# Mutating an antibody Fv against a putative nucleotidyltransferase from Cytophagales

Target sequence: MMYGLAPADLEAITAVLRLFPEVEEALLFGSRAMGNYGPGSEIDLAIKGAALTFDQYLTLLVKLEELDGLHTIDAVHYETIKNADLRDRIRRVGVRIYSQPEKIKPHL

Starting Fv, with each chain numbered sequentially: VH: QVQLQQSGAELMKPGASVKISCKATGYTFTVEYIEWVKQRPGHGLEWIGEINLQNGETHYNEKFKGKATFTADKSSNTAYMQLSSLTSEDSAVYYCAREDEWYNVPFAYWGQGTSVTVSS VL: DIKMTQSPSSMYASLGERVTITCKASQDIDIGLNWFQQKPGKSPKTLIYRASSLADGVPSRFSGSGSGQDYSLTISSLEYEDMGIYYCLQLLGEPLTFGSGTKLEIK

Computed backbone of the complex, before any changes:
Amino acid sequence: MMYGLAPADLEAITAVLRLFPEVEEALLFGSRAMGNYGPGSEIDLAIKGAALTFDQYLTLLVKLEELDGLHTIDAVHYETIKNADLRDRIRRVGVRIYSQPEKIKPHL
Amino acid sequence: QVQLQQSGAELMKPGASVKISCKATGYTFTVEYIEWVKQRPGHGLEWIGEINLQNGETHYNEKFKGKATFTADKSSNTAYMQLSSLTSEDSAVYYCAREDEWYNVPFAYWGQGTSVTVSS
Amino acid sequence: DIKMTQSPSSMYASLGERVTITCKASQDIDIGLNWFQQKPGKSPKTLIYRASSLADGVPSRFSGSGSGQDYSLTISSLEYEDMGIYYCLQLLGEPLTFGSGTKLEIK
């Protein structure tokens, strides 16, 4: 599923995420995850990482904003989401687009 | 290999309480949420609620508040559901289920079910 | 509560036939929908997640489609082992709610 993202855009996002070992996963949600997006649709990311500090998260946001592209990236730190409905929606139906390279896939 | 092992069948009298267990084994990730589902013949499947094994957070279907109480033992990856004030309406098969966090698949794994029969 | 209206409640179909089962949600559930199969005497098994993604180990003859309020499960060529009860589940909002089930019998 492309989610309306060029491969280069996805690579650029994941390259930024890899700079932060504390980021364990990233989930796409909102209109792009649901296939209901238009040309101006933002990229909604949930950044999972219990060890990610607020300062690291702010640095991550700055680096994502610096990416050269046409899309606005709205990234939230999953573990700090206060709106329970949003957190649960992301948890249940979000689409994983990144996992930390050192993570070992579970057997079957 | 991933497994959810539930406690055995229960034959109970009206007004009693029963506690069902669900033990998660074979995981390489920490188990977070365990879901509880009720199945009565002719009534299909009903979501009772869920508990986070790591922090104890619970969400209940309002229909089951006061009937079901979730607890958890993080060290053994075991979730418990207690059903109180049993009536014939509580006779059912009860399932636990959990997500596959790698693929983000809710309800990916199911326990074998626990039959509860309430008789007079 | 989000109501899931599942159709049909039961059906007979022949081996090799294309089978379609539908669920309609009472509101937009944004592809937050799973499909399950329950064979007699067994626990439910996840077939499809997020409306159209095939769960690991599920035969490719199963597919899911839909968005908004309207969702379908399709078996492209029915096999004997596909007999059972099929359920949808919406995952967008609490309480999570199942469809009433579709009993698929083979004749």

Every structure here, and every verdict on whether binding rises, falls or holds, is computed rather than measured.

## Step 1: light I31N and L92D

Light Ile31 rests against target Met34, and light Leu92 against target Arg89. With both mutated, the Fv is predicted to bind better, and this becomes the baseline.

Asn31 keeps the Met34 contact and adds a hydrogen bond to its backbone, while Asp92 forms a salt bridge with Arg89. Nearby, light Asp30 gains hydrogen bonds to target Asn36 and Arg89. This patch seems to prefer polar partners to purely hydrophobic ones.

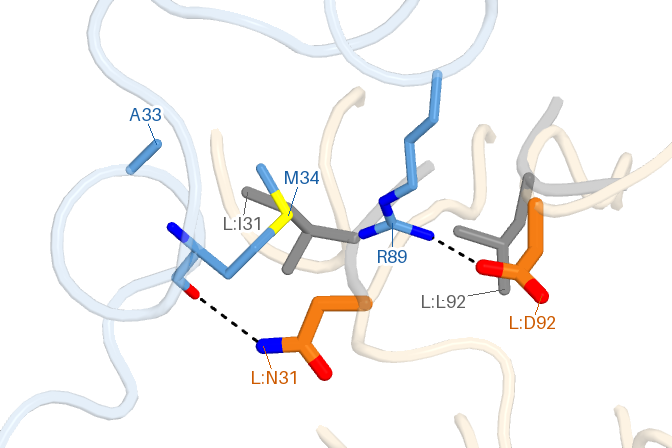
Light I31N and L92D beside target Ala33, Met34 and Arg89, with old side chains gray, new ones orange and target residues blue. Dashes in these pictures mark polar contacts in a single prediction; the description keeps to bonds found in a majority of the models.

## Step 2: heavy E50W and light D30L

Heavy Glu50 makes salt bridges with target Arg91 and Arg92, and light Asp30 bonds to target Asn36 and Arg89. The variant is predicted to bind worse.

Trp50 hydrogen-bonds to target Asp88, but Leu30 only grazes the surface. Removing acids from an arginine-rich face probably costs more than the new contacts repay.

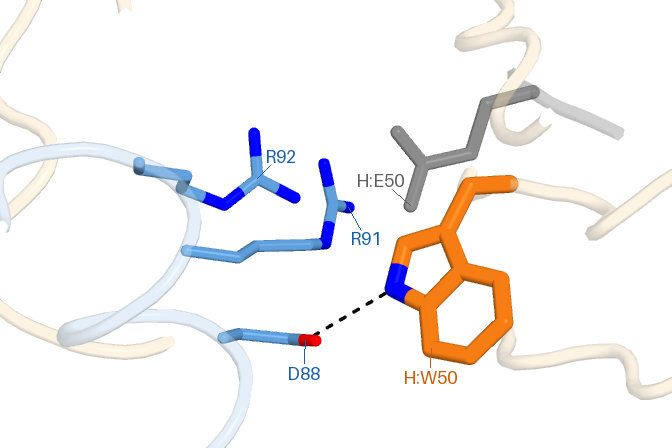
Heavy E50W with target Asp88, Arg91 and Arg92.

## Step 3: light R50Q and L96F

Light Arg50 lies across target Met34, Val93 and Val95, while light Leu96 touches target Arg92. Predicted binding is far worse, and no reliable complex emerges. Glutamine may be too short to cover the patch, or phenylalanine too bulky beside Arg92.

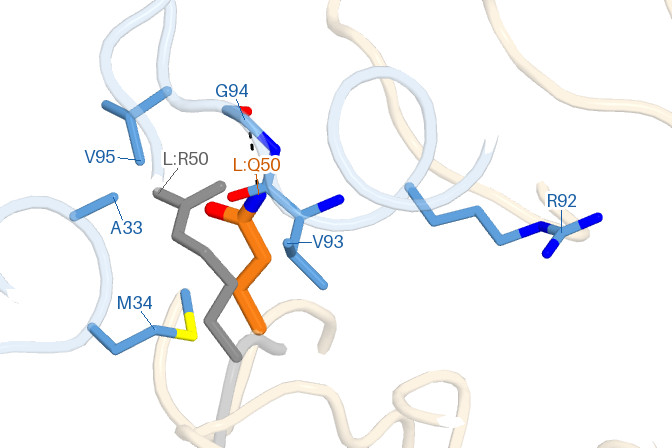
Light R50Q with target Met34, Val93 and Val95.

## Step 4: heavy H59Q and N104Y

Heavy His59 brushes target Asp88, Arg91 and Arg92, and heavy Asn104 hydrogen-bonds to the backbone of target Gly94. Together, the mutations are predicted to bind worse.

Gln59 finds no lasting partner. Tyr104 bonds to target Glu25 and Lys48 and touches Leu27 and Arg96, but gives up Gly94. That backbone bond may matter more than its replacements.

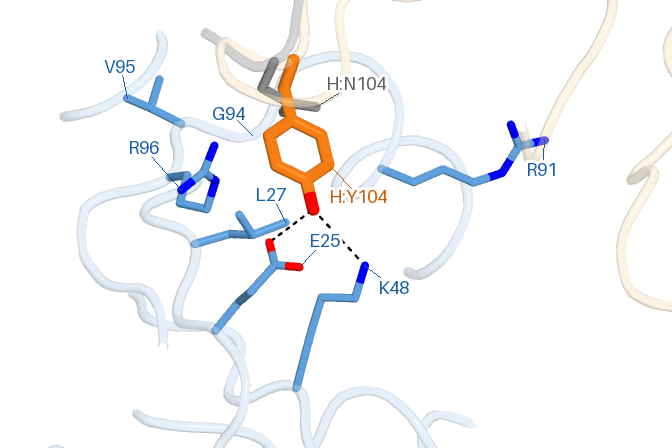
Heavy N104Y with target Glu25, Leu27, Lys48, Gly94 and Arg96.

## Step 5: light R50Y and E94D

Light Arg50 covers target Met34, Val93 and Val95. Light Glu94 forms a salt bridge with target Arg92, close to the like-charged Asp88. This design is predicted to bind far worse and cannot be placed with confidence. Aspartate keeps the charge but may lack the reach, and a rigid ring may fit poorly where arginine can bend.

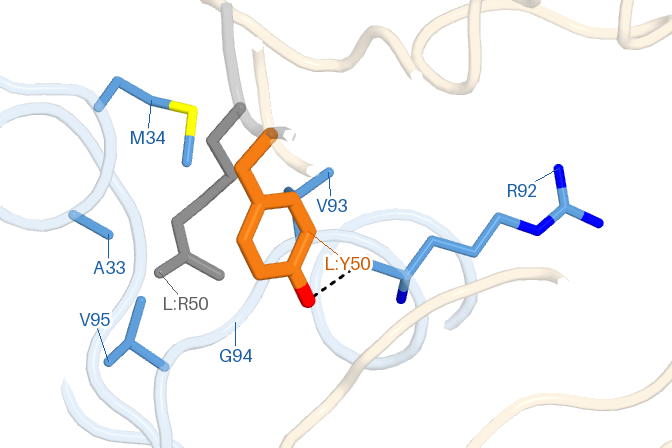
Light R50Y with target Met34, Val93 and Val95.

## Step 6: heavy W102F and light L91Y

Heavy Trp102 sits along the target's tail, from Lys103 to Pro106, and its backbone bonds to target Arg96. Light Leu91 touches target Val93. The pair is predicted to bind far worse, with no trustworthy binding mode. A smaller ring could cover less of the tail, or tyrosine could crowd Val93.

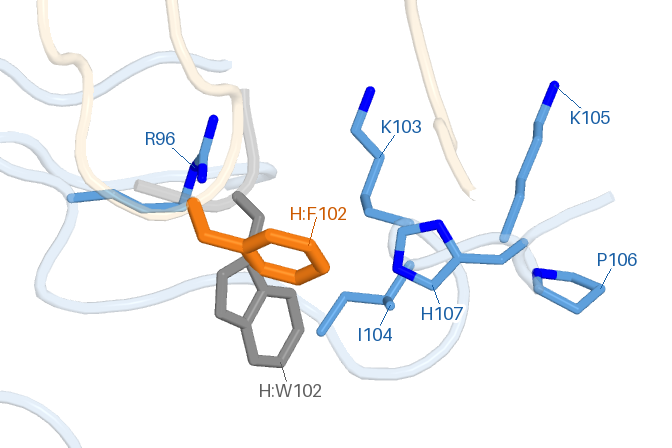
Heavy W102F with target Arg96 and Lys103 through Pro106.

## Step 7: heavy P106L and A108G

Heavy Pro106 leans on target Arg92, while heavy Ala108 has no regular partner. The result is predicted to bind better, and both mutations join the baseline.

Leu106 still meets Arg92, and Gly108 stays clear of the target, so the contacts don't explain the gain. Both changes allow more backbone freedom, which might help CDR-H3 settle.

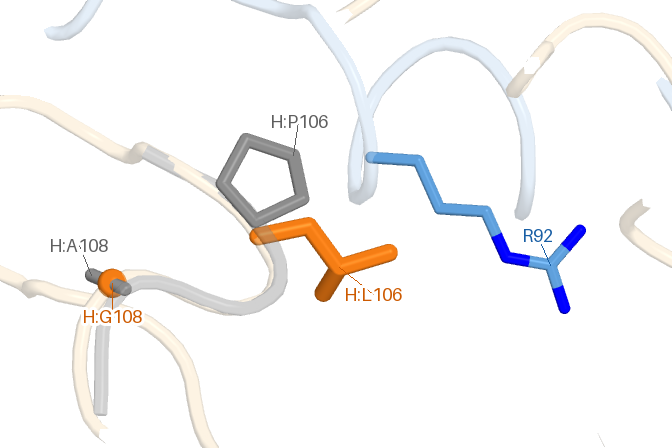
Heavy P106L and A108G with target Arg92.

## Step 8: heavy Y33G and light N31E

Heavy Tyr33 lies against target Arg91, and light Asn31 holds target Met34 by touch and by a hydrogen bond. The model has this variant binding far worse.

Neither new residue keeps a stable contact, and the bonds to target Gly94 and Asn36 disappear too. Glycine has no side chain to support Arg91, and glutamate's side chain cannot donate a hydrogen bond as asparagine's can. Both losses may contribute.

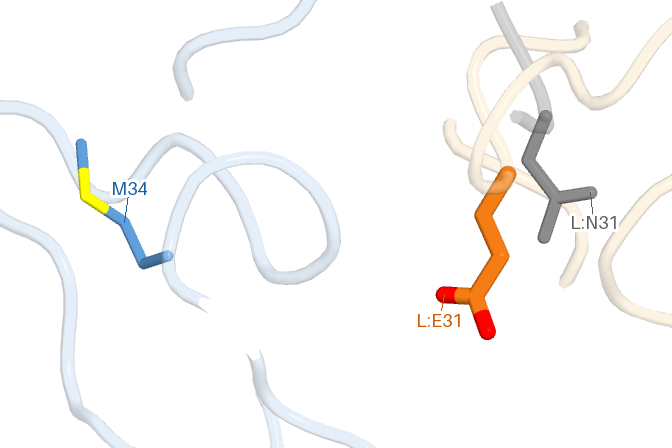
Light N31E with target Met34.

## Step 9: heavy E99L and N104R

Heavy Glu99 has no consistent target contact, and heavy Asn104 bonds to the backbone of target Gly94. This combination is predicted to bind better and becomes the baseline.

Arg104 keeps that bond, adds one to the backbone of target Arg91, and stretches along Leu27, Val95 and Arg96. Leu99 only skims target Arg91 and Arg92. Heavy His59 also gains a bond to Arg91, and light Arg50 one to the backbone of target Ala33. Arginine plausibly helps by combining a long aliphatic stem with hydrogen-bond donors, though Leu99 may share the credit.

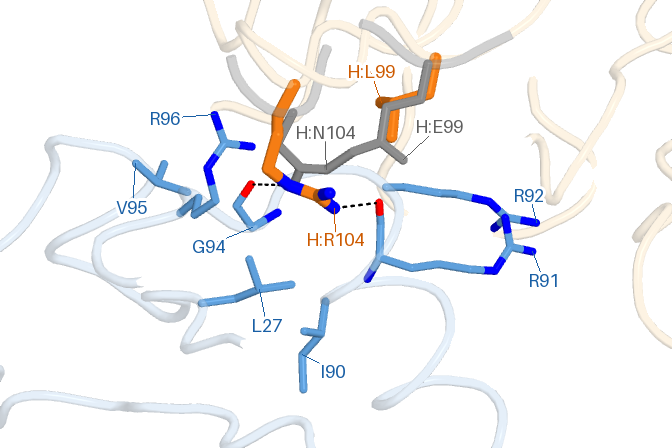
Heavy N104R and E99L with target Leu27, Arg91, Arg92 and Gly94 through Arg96.

## Step 10: light D30E and R50V

Light Asp30 has a hydrogen bond to target Asn36 and a salt bridge to Arg89. Light Arg50 spans target Ala33, Met34, Val93 and Val95. Changing both gives a design predicted to bind worse.

Glu30 retains only its backbone bond to Arg89, and Val50 loses Ala33 and Val95. Length seems to matter at both sites, with glutamate too long and valine too short.

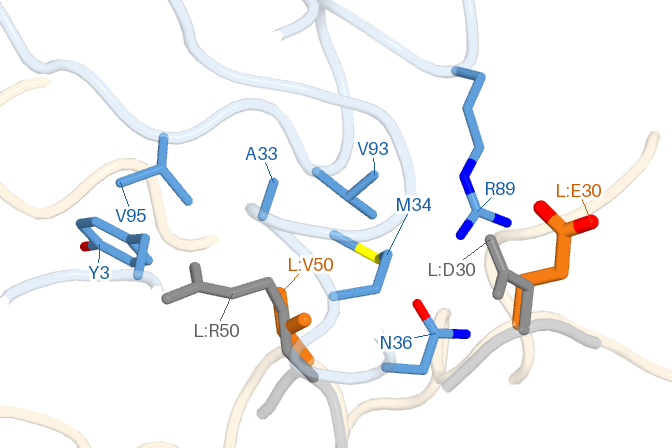
Light R50V and D30E with target Ala33, Met34, Asn36, Arg89, Val93 and Val95.

## Step 11: heavy Y103L and R104N

Heavy Tyr103 touches and hydrogen-bonds to target Lys105, while heavy Arg104 grips the backbone of target Arg91 and Gly94. Binding is predicted to be far worse, and the Fv finds no convincing position. Earlier baselines docked with Asn104, so the reversion alone seems an unlikely cause. Losing the tyrosine's hold on Lys105 probably adds to the damage.

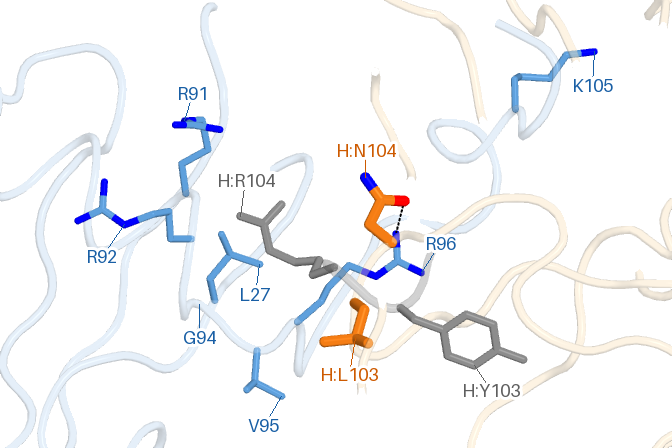
Heavy R104N and Y103L with target Arg91, Gly94 and Lys105.

## Step 12: heavy Y33I and H59Y

Both positions meet target Arg91, heavy Tyr33 by lying against it and heavy His59 through a hydrogen bond. The variant is predicted to bind far worse, and its placement is uncertain. Isoleucine lacks an aromatic face for the arginine, and tyrosine may be too large for histidine's spot.

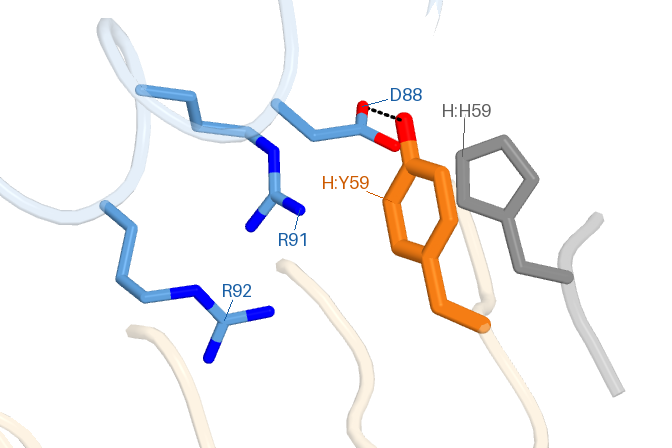
Heavy H59Y with target Asp88, Arg91 and Arg92.

## Step 13: light D92S and L96P

Light Asp92 pairs with target Arg89, and light Leu96 rests on target Arg92. These mutations leave the Fv predicted to bind far worse.

Ser92 falls out of contact, Pro96 hardly reaches Arg92, and light Asp30 also loses its salt bridge to Arg89. The acids around Arg89 may work as a unit, although proline could also distort CDR-L3.

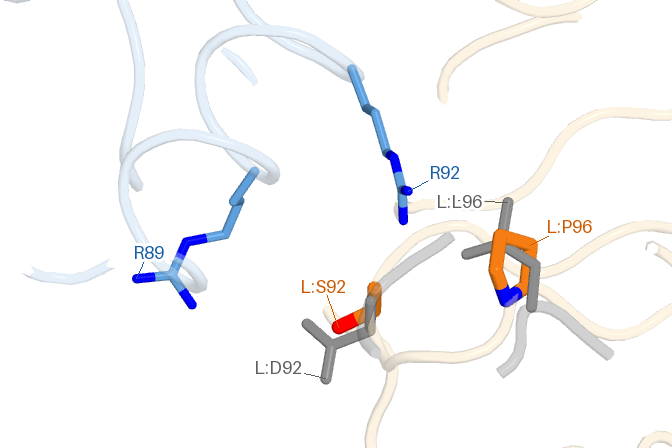
Light L96P and D92S with target Arg89 and Arg92.

## Step 14: light R50Y and E94Q

Light Arg50 bonds to target Ala33 and covers Met34, Val93 and Val95, while light Glu94 pairs with target Arg92. The prediction is for far worse binding.

The Fv shifts on the target, leaving Tyr50 in faint contact with Val93 and Gln94 with Arg91. Heavy Glu50 loses its Arg92 salt bridge as well. Both R50Y designs fare badly, but both also change Glu94, so the cause stays ambiguous.

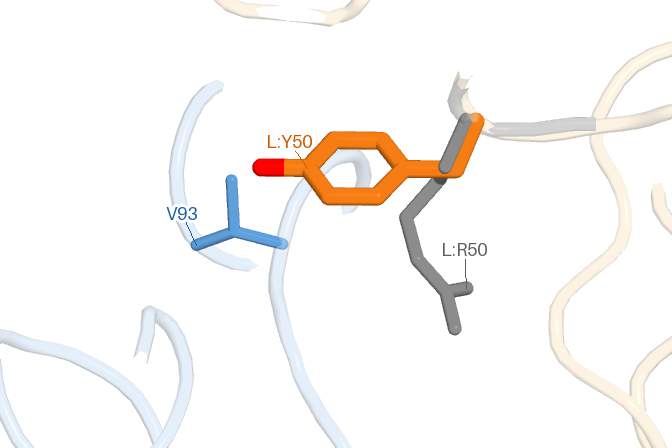
Light R50Y with target Val93, the old binder laid onto the new pose.

## Step 15: heavy L99Q and Y103Q

Heavy Leu99 lightly touches target Arg91 and Arg92, and heavy Tyr103 holds target Lys105. The double glutamine variant is predicted to bind worse.

Gln99 gains a hydrogen bond to the Arg91 backbone, but Gln103 lets go of Lys105, and heavy His59 loses its Arg91 bond. As in step 11, the tyrosine appears hard to replace.

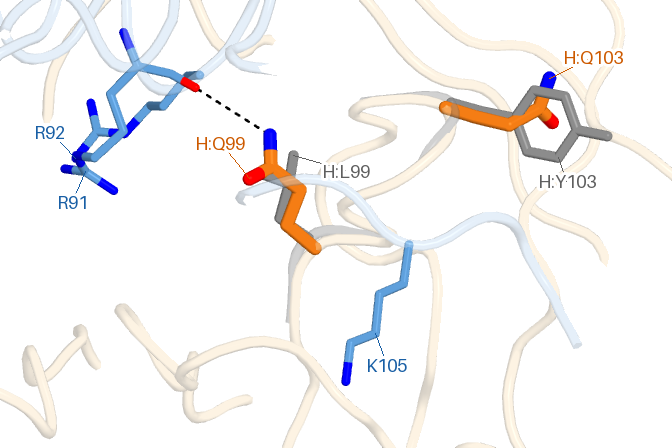
Heavy L99Q and Y103Q with target Arg91, Arg92 and Lys105.

## Step 16: heavy H59Y and light R50V

Heavy His59 bonds to target Arg91, and light Arg50 spans target Ala33, Met34, Val93 and Val95. This pairing is predicted to bind far worse and yields no dependable complex. R50V still docked in step 10, whereas neither H59Y design does, which casts suspicion on the tyrosine.

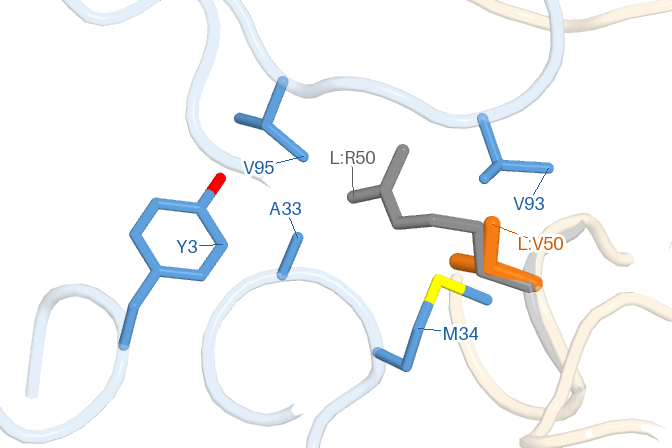
Light R50V with target Ala33, Met34, Val93 and Val95, the variant laid onto the earlier design's pose.

## Step 17: heavy F29W and Y33W

Heavy Phe29 touches target Lys103 and Pro106, and heavy Tyr33 lies against target Arg91. With tryptophan at both, the Fv is predicted to bind about as well, and the baseline stays.

Both rings keep their partners, and Trp29 also reaches target Arg96, though heavy His59 loses its Arg91 bond. These sites seem to tolerate larger aromatics without a net gain.

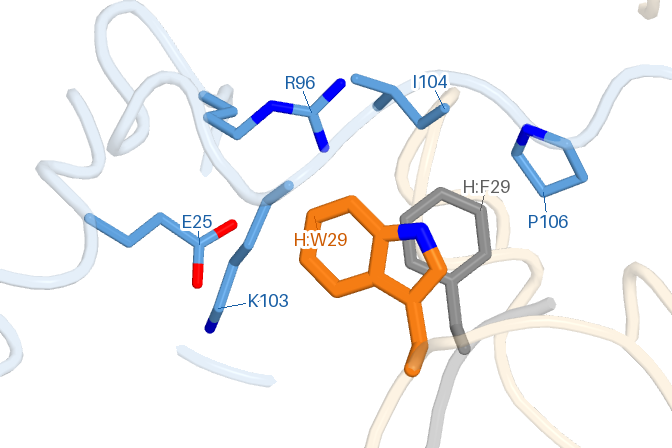
Heavy F29W with target Arg96, Lys103 and Pro106.

## The final design

The best design comes from step 9 and carries light I31N and L92D with heavy E99L, N104R, P106L and A108G. It is predicted to bind far better than the start, with a confidently modelled interface.

Final sequence: VH: QVQLQQSGAELMKPGASVKISCKATGYTFTVEYIEWVKQRPGHGLEWIGEINLQNGETHYNEKFKGKATFTADKSSNTAYMQLSSLTSEDSAVYYCARLDEWYRVLFGYWGQGTSVTVSS VL: DIKMTQSPSSMYASLGERVTITCKASQDIDNGLNWFQQKPGKSPKTLIYRASSLADGVPSRFSGSGSGQDYSLTISSLEYEDMGIYYCLQLDGEPLTFGSGTKLEIK

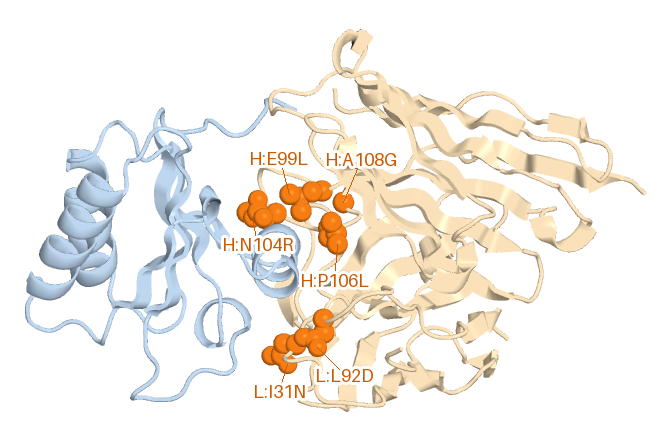
The final complex, with the target pale blue, the binder pale orange and side chains that differ from the start as orange spheres.

## What this target wants

The predictions favor acids facing the target's arginine-rich helix: light Asp30 and Asp92 at Arg89, heavy Glu50 at Arg91 and Arg92, light Glu94 at Arg92, and heavy Glu57 at Arg87. An aromatic at heavy 33 and histidine at heavy 59 support Arg91, while heavy Leu106 and light Leu96 flank Arg92.

They also favor hydrogen-bond donors for exposed target backbone. Light Asn31 serves Met34, and arginines at heavy 104 and light 50 reach Gly94 and Ala33 respectively while covering hydrophobic surface. The target's tail, from Lys103 to Pro106, suits aromatics at heavy 29, 102 and 103.

Designs fare worse in the predictions when they remove or resize the acids at light 30, 92 or 94, replace light Arg50, put tyrosine at heavy 59, or drop the ring at heavy 33 or 103. Since every mutation came paired with another, these preferences are inferences, strongest where a pattern repeats.